Researcher: The target is a bacterial SnoaL-like domain-containing protein: MEQSLNEILSAKNDMVKKGQIVEATEKFFAPNVRTIDFDGTVTNGKSEMLAKMQGFAGAIAAVNGITMHHTSLNGNISFAEFTFDFDMKDGSKIFWHEILRSVWENGKIVEEQYFKS

The starting nanobody, numbered sequentially, is: QVQLVESGGGVVQPGRSLRLSCAASGFIFSNDLMGWYRQAPGKQRELVASISTLDGSTNYADSVKGRFTISRDNSKNTMYLQMNSLKPEDTAVYYCARSRFNPRRRSLTPEYWGQGTQVTVSS

Predicted structure:
């Protein structure tokens, strides 16, 4: 039975909302995914993104909140709006109002770009 | 100062196995990710496998999944890469690295590298 892309997007967003960022990356990214971060930095490959997410998850001291705001899907391109609120182990604080733009192929993300204010 | 020293490389026939070791010394970084990278002739350095210093979780490049296993022995401050069913495309210089996540830049940066150990898979 084939899931709709809307169902797949919802499943990914639920995992992100629960803080399951490594698991979401493993499940929804294509092996040859390309990501573009806030500063234009490109990461190529699912394994490189997984290592990045492992590092990020390991650096969190406390999850104060993950809020999902709005989402949209048009064709194979989605947008998801989140606020991430973390205390980090190095004493810094993350408070990001972030938009994730994802390009989907065959139920997997082949490109994702991140924006914050 | 952190030092990383790789060993275990060599020349082997396809289908054979090798075990790489990475001995680490210096400060302990609780937020670090340890990993194996490789660089084949004419290619950019790529991640092969990583292991979290926090919970021991592992990650593998698709090209090596099911064939390679990363592990750590904390008592010896040593990381290993067991490479089974080696193929000619696995030929590369293999590097171990310690990476640190920078929350402000949202980046994972390999900060310490070993000198590399050559693995050659040929008939």

Modeller: All structures and binding effects here are predictions, with no binder made or measured.

Researcher: In the binder's CDR2, Ser57 hydrogen-bonds to target Gln54. What does Ser57Arg do?

Modeller: It ranks lower, so the starting sequence remains the working design. Arginine reaches target Val22 and forms a salt bridge with Glu23, but keeps only the backbone bond to Gln54. The lost serine bond may matter more than those gains.

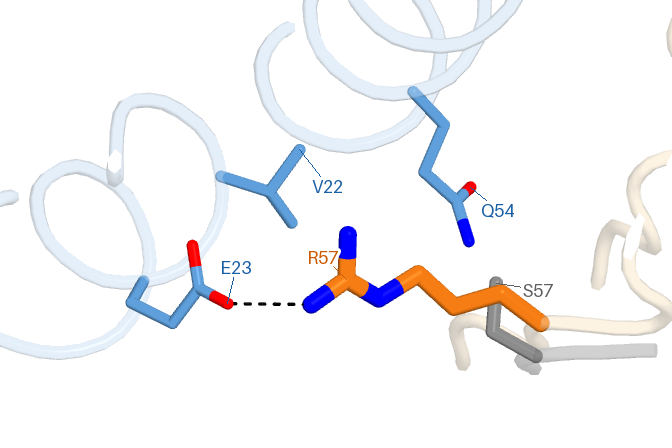
Ser57Arg beside target Val22, Glu23 and Gln54, with the old side chain gray, the new orange and target residues blue. Here and below, any dashes link polar atoms that lie close in one sampled model; the text counts only contacts that most of the models share.

Researcher: What about Leu33Ile, Leu54Ile and Phe101Leu together? On the target, Leu33 touches Ala51 and Gln54, Leu54 meets Gly58, and Phe101 covers Gly55, Phe56 and Ala59.

Modeller: Predicted affinity decreases sharply, and no reliable binding arrangement emerges. These binder residues all meet one target helix, where shape may matter, but their effects can't be separated.

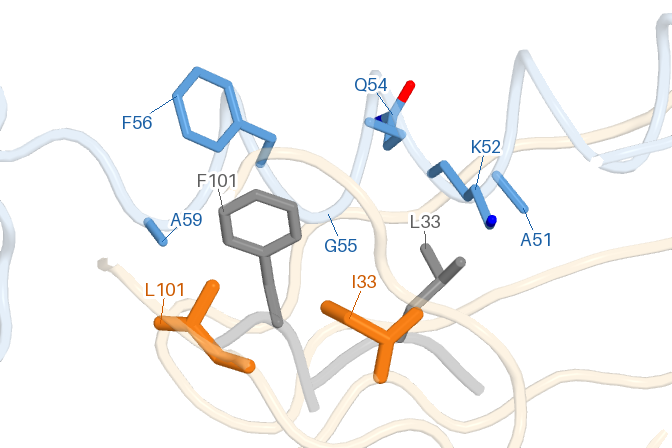
Phe101Leu and Leu33Ile near target Ala51, Gln54, Gly55 and Phe56.

Researcher: CDR3's Arg106 forms salt bridges with target Asp37 and Glu98 and lies against Phe38, Trp96 and Tyr114. How does Arg106Ile fare?

Modeller: It scores far below the working design and can't be placed with confidence. A short, branched side chain probably replaces neither arginine's charge nor its reach.

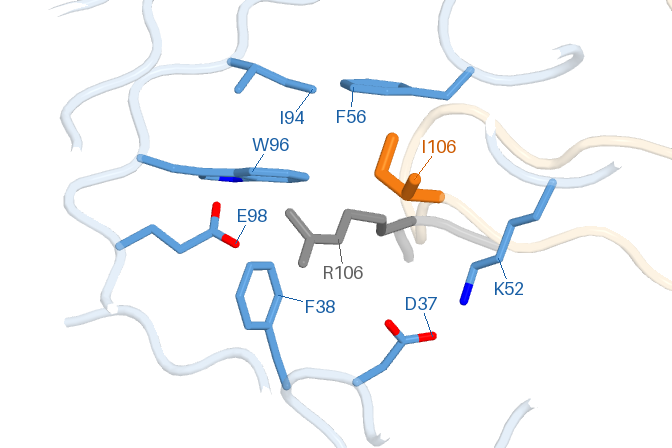
Arg106Ile among target Asp37, Phe38, Trp96 and Glu98.

Researcher: And Arg106Ile paired with Leu54Tyr, at the contact with target Gly58?

Modeller: That ranks much lower too, with an uncertain pose. Arg106Ile is damaging alone, so this says little about tyrosine.

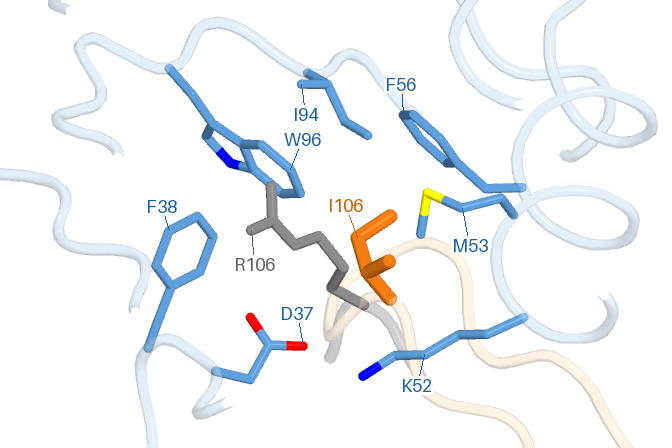
Arg106Ile with target Asp37, Phe38, Phe56 and Trp96.

Researcher: Leu33Gly removes the CDR1 side chain resting on target Ala51 and Gln54. What follows?

Modeller: A large decrease in predicted affinity, with no dependable pose. Glycine likely gives up packing against the helix and may loosen the loop.

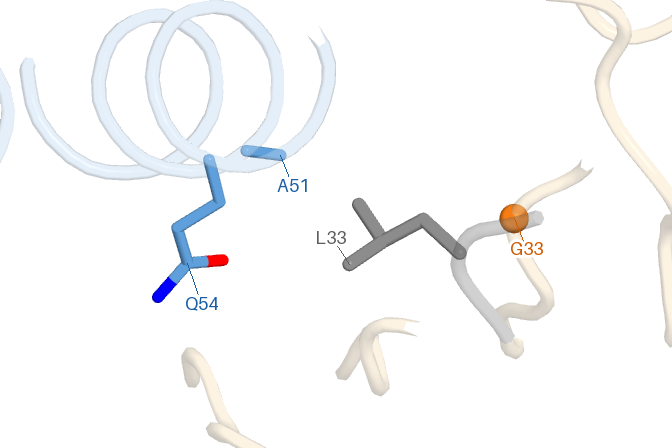
Leu33Gly opposite target Ala51 and Gln54.

Researcher: What if Arg106Phe replaces the arginine in the target's acidic and aromatic patch?

Modeller: It ranks about level, and the working design keeps arginine. Phenylalanine loses the salt bridges but lies against target Lys52, Met53, Phe56 and Trp96, with a backbone hydrogen bond to Lys52. That packing seems to compensate for the charge.

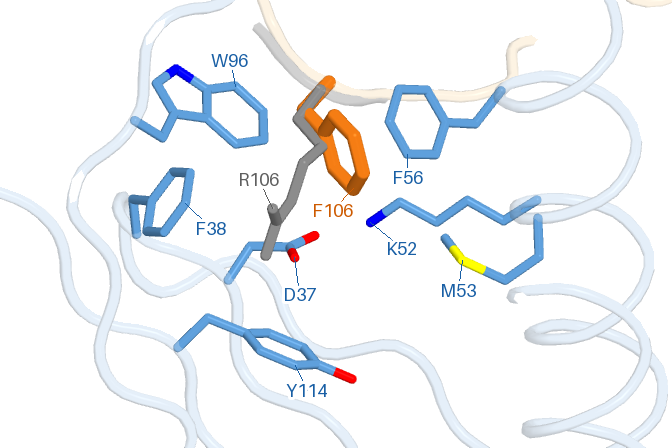
Arg106Phe among target Lys52, Met53, Phe56 and Trp96.

Researcher: And Arg106His, replacing the same arginine?

Modeller: Histidine scores far below it, leaving the pose unresolved. Its smaller, mostly neutral ring probably supplies neither arginine's salt bridges nor phenylalanine's hydrophobic surface.

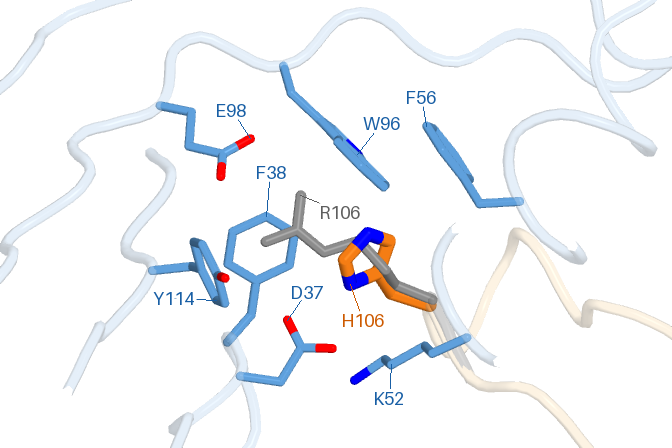
Arg106His near target Asp37, Phe38, Trp96 and Glu98.

Researcher: This round combines Pro103Met, Arg104Asn and Arg106Gln. Pro103 touches target Met88 and Asp90, Arg104 has no steady partner, and Arg106 holds its salt bridges.

Modeller: The combination ranks far lower, without a trustworthy pose. Losing those bridges is a plausible cause, though no mutation is isolated.

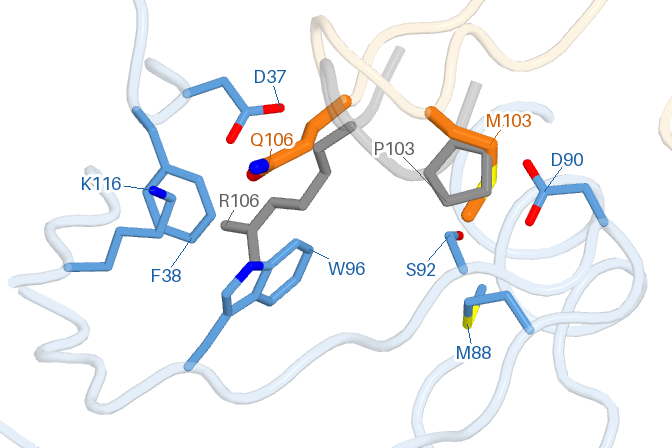
Arg106Gln and Pro103Met with target Asp37, Met88, Asp90 and Trp96.

Researcher: How about Pro103Val alone, at that contact with target Met88 and Asp90?

Modeller: Predicted affinity increases, and this becomes the working design. Valine keeps Met88 and trades Asp90 for target Ile94, plausibly a better hydrophobic match. Binder Phe101 also shifts from target Ala59 to Lys52, while binder Arg106 leaves Tyr114.

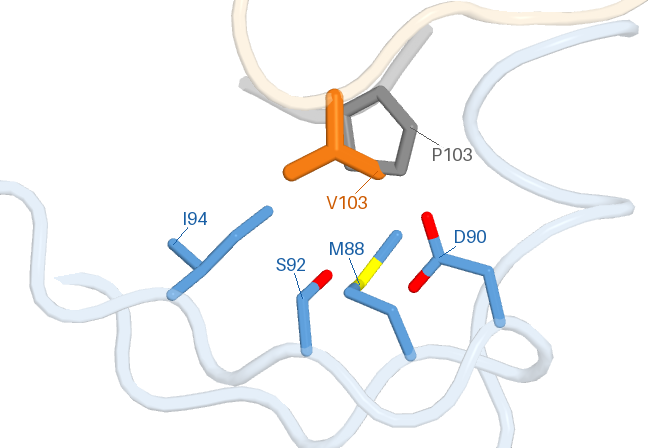
Pro103Val beside target Met88, Asp90 and Ile94.

Researcher: Leu33Trp enlarges the side chain touching target Ala51 and Gln54. Where does it rank?

Modeller: Far lower than the new working design, with no convincing placement. Tryptophan may be too bulky where glycine is too small.

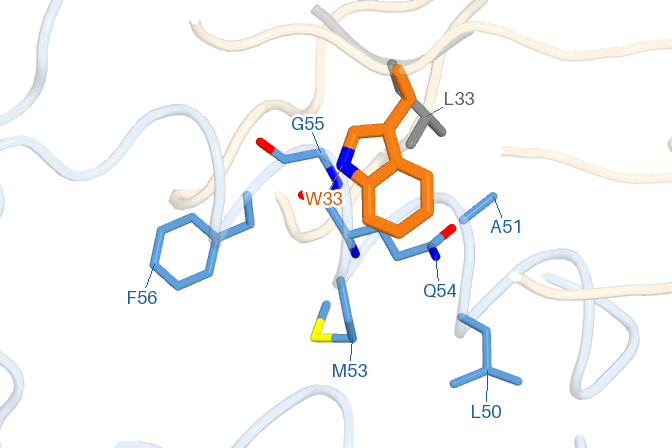
Leu33Trp overlaid on the earlier pose, near target Ala51 and Gln54.

Researcher: Next come Leu33His, Leu54Gly and Asn59Asp. Both leucines meet the target helix, while Asn59 touches target Ser47 and Leu50 and hydrogen-bonds to Ser47's backbone.

Modeller: Predicted affinity decreases steeply, and the pose is uncertain. Hydrophobic packing is probably lost, and aspartate can't donate a hydrogen bond as asparagine can, but any of the three could be responsible.

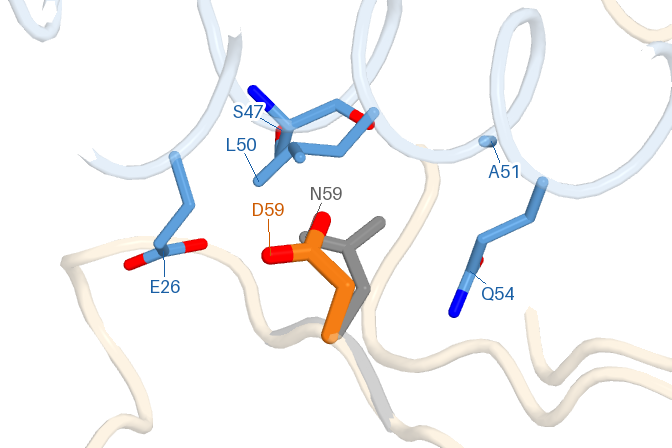
Asn59Asp overlaid on the earlier pose, near target Glu26, Ser47 and Leu50.

Researcher: What of Asn31Gln with Asn59Leu? Asn31 only grazes target Gly58, Ala59 and Lys89, and Asn59 has that bond to Ser47.

Modeller: The pair scores below the working design. Gln31 brushes target Lys89, and Leu59 touches target Leu50 and Gln54 without the Ser47 bond. That loss may contribute, despite added salt bridges to target Lys46 and Glu26.

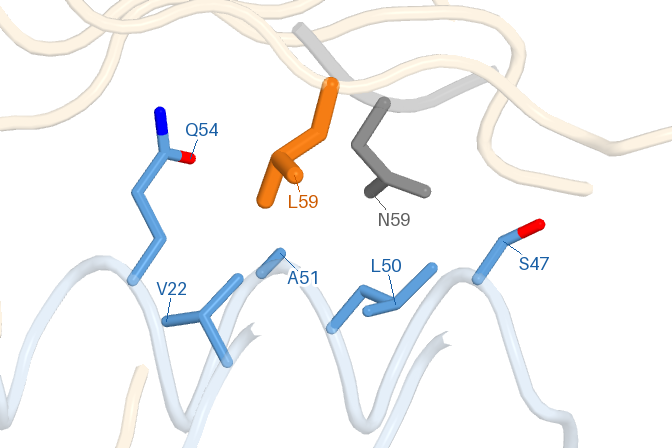
Asn59Leu with target Ser47, Leu50 and Gln54.

Researcher: Ser52Gly and Ser107Gln replace serines that skim target Gln54 and Lys52, respectively. What happens?

Modeller: The pair ranks higher, and both are carried forward. Gly52 still only skims Gln54, while Gln107 reaches target Thr41, and binder Leu54 leaves Gly58. Glutamine's length may help, though glycine could also contribute.

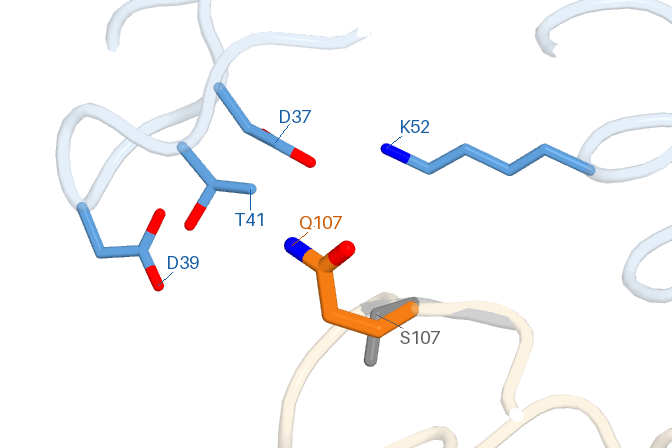
Ser107Gln near target Asp37, Thr41 and Lys52.

Researcher: Now Val103Asn with Gln107Ser, where valine rests on target Met88 and glutamine on Thr41?

Modeller: It scores far below the working design. The binder sits differently, with Asn103 against target Trp96 and Ser107 against target Lys52. The former contacts may help hold CDR3 in place.

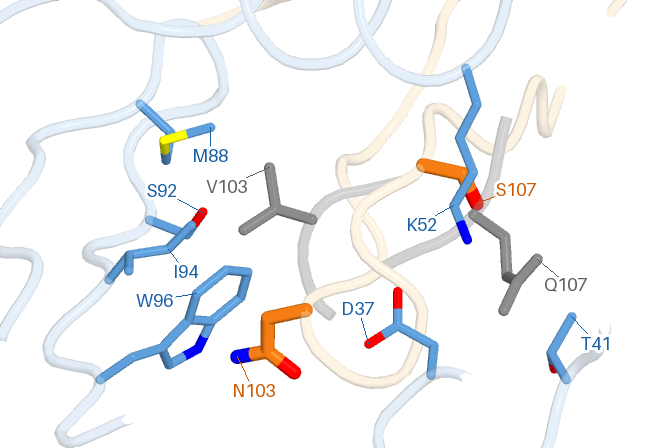
Val103Asn and Gln107Ser with target Thr41, Lys52, Met88 and Trp96.

Researcher: Asp32Tyr, Thr53Ser and Pro110His change residues with no steady target contact. How do they fare?

Modeller: Predicted affinity increases, and all three join the working design. Only Ser53 even brushes the target, at Gly58, so their own contacts don't explain it. The loops may settle differently: binder Phe101 gains target Trp96 and binder Gln107 hydrogen-bonds to target Lys52, while binder Leu33 loses Ala51 and Arg106 loses a backbone bond to Lys52.

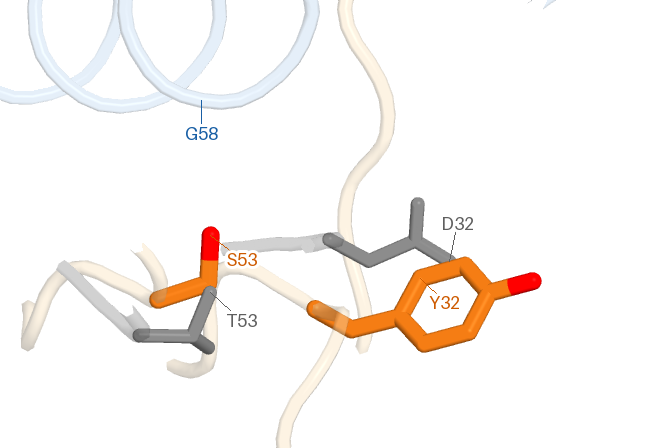
Thr53Ser and Asp32Tyr with target Gly58.

Researcher: And Ser50Leu with Arg106Leu? Ser50 hydrogen-bonds to target Gln54, and Arg106 still pairs with target Asp37 and Glu98.

Modeller: That ranks much lower. Leu50 touches target Ala51, and Leu106 keeps target Phe38 and Trp96, but the hydrogen bond and salt bridges vanish. The remaining packing apparently can't replace them.

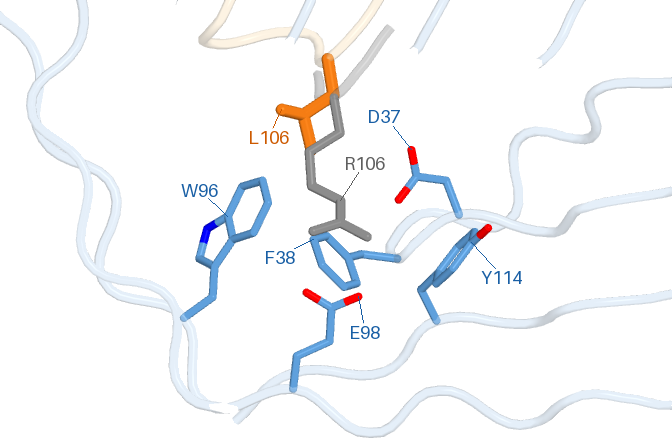
Arg106Leu among target Asp37, Phe38, Trp96 and Glu98.

Researcher: What about Gln107Glu with His110Tyr? Gln107 hydrogen-bonds to target Asp37 and Lys52 and touches Thr41, while His110 has no steady partner.

Modeller: Predicted affinity decreases greatly, and no reliable pose emerges. Glutamate may be repelled by Asp37, although tyrosine's share is unknown.

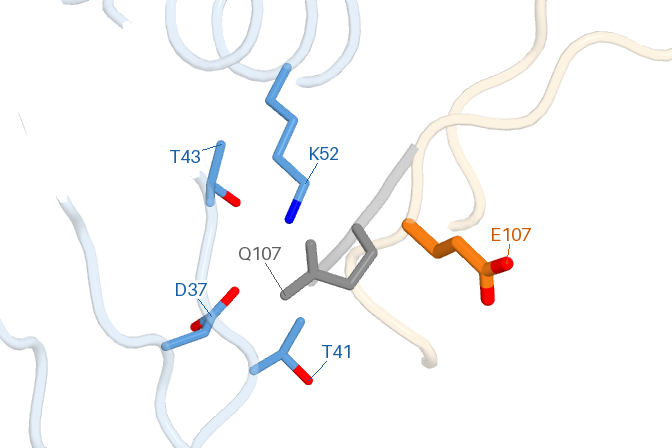
Gln107Glu near target Asp37, Thr41 and Lys52.

Researcher: Which design ranks highest overall?

Modeller: The one carrying Asp32Tyr, Ser52Gly, Thr53Ser, Pro103Val and Ser107Gln. It scores far above the start, with a confidently predicted interface: QVQLVESGGGVVQPGRSLRLSCAASGFIFSNYLMGWYRQAPGKQRELVASIGSLDGSTNYADSVKGRFTISRDNSKNTMYLQMNSLKPEDTAVYYCARSRFNVRRRQLTHEYWGQGTQVTVSS

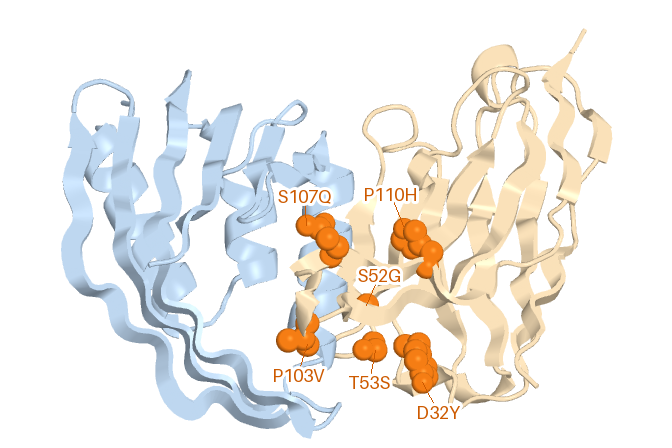
The final complex, with the target pale blue, the binder pale orange and the changed side chains as orange spheres.

Researcher: So what does this target want from a binder?

Modeller: Along the target helix from Ser47 to Phe56, the predictions favor fitted hydrophobic packing from binder Leu33, Leu47, Phe101 and Leu108. They also favor small polar partners there: binder Ser50 and Ser57 for target Gln54, and binder Asn59 for Ser47's backbone.

In CDR3, they favor valine at 103 against target Met88 and Ile94, and neutral glutamine at 107 between target Asp37 and Lys52, though glutamine's effect is never isolated. Position 106 suits arginine, which pairs with target Asp37 and Glu98, or phenylalanine, which packs differently and ranks similarly.

The predictions argue against glycine or tryptophan at binder position 33, and isoleucine or histidine at 106. With less certainty, they also discourage an acid at 107 and trading the hydrogen bonds at 50, 57 and 59 for bulkier side chains.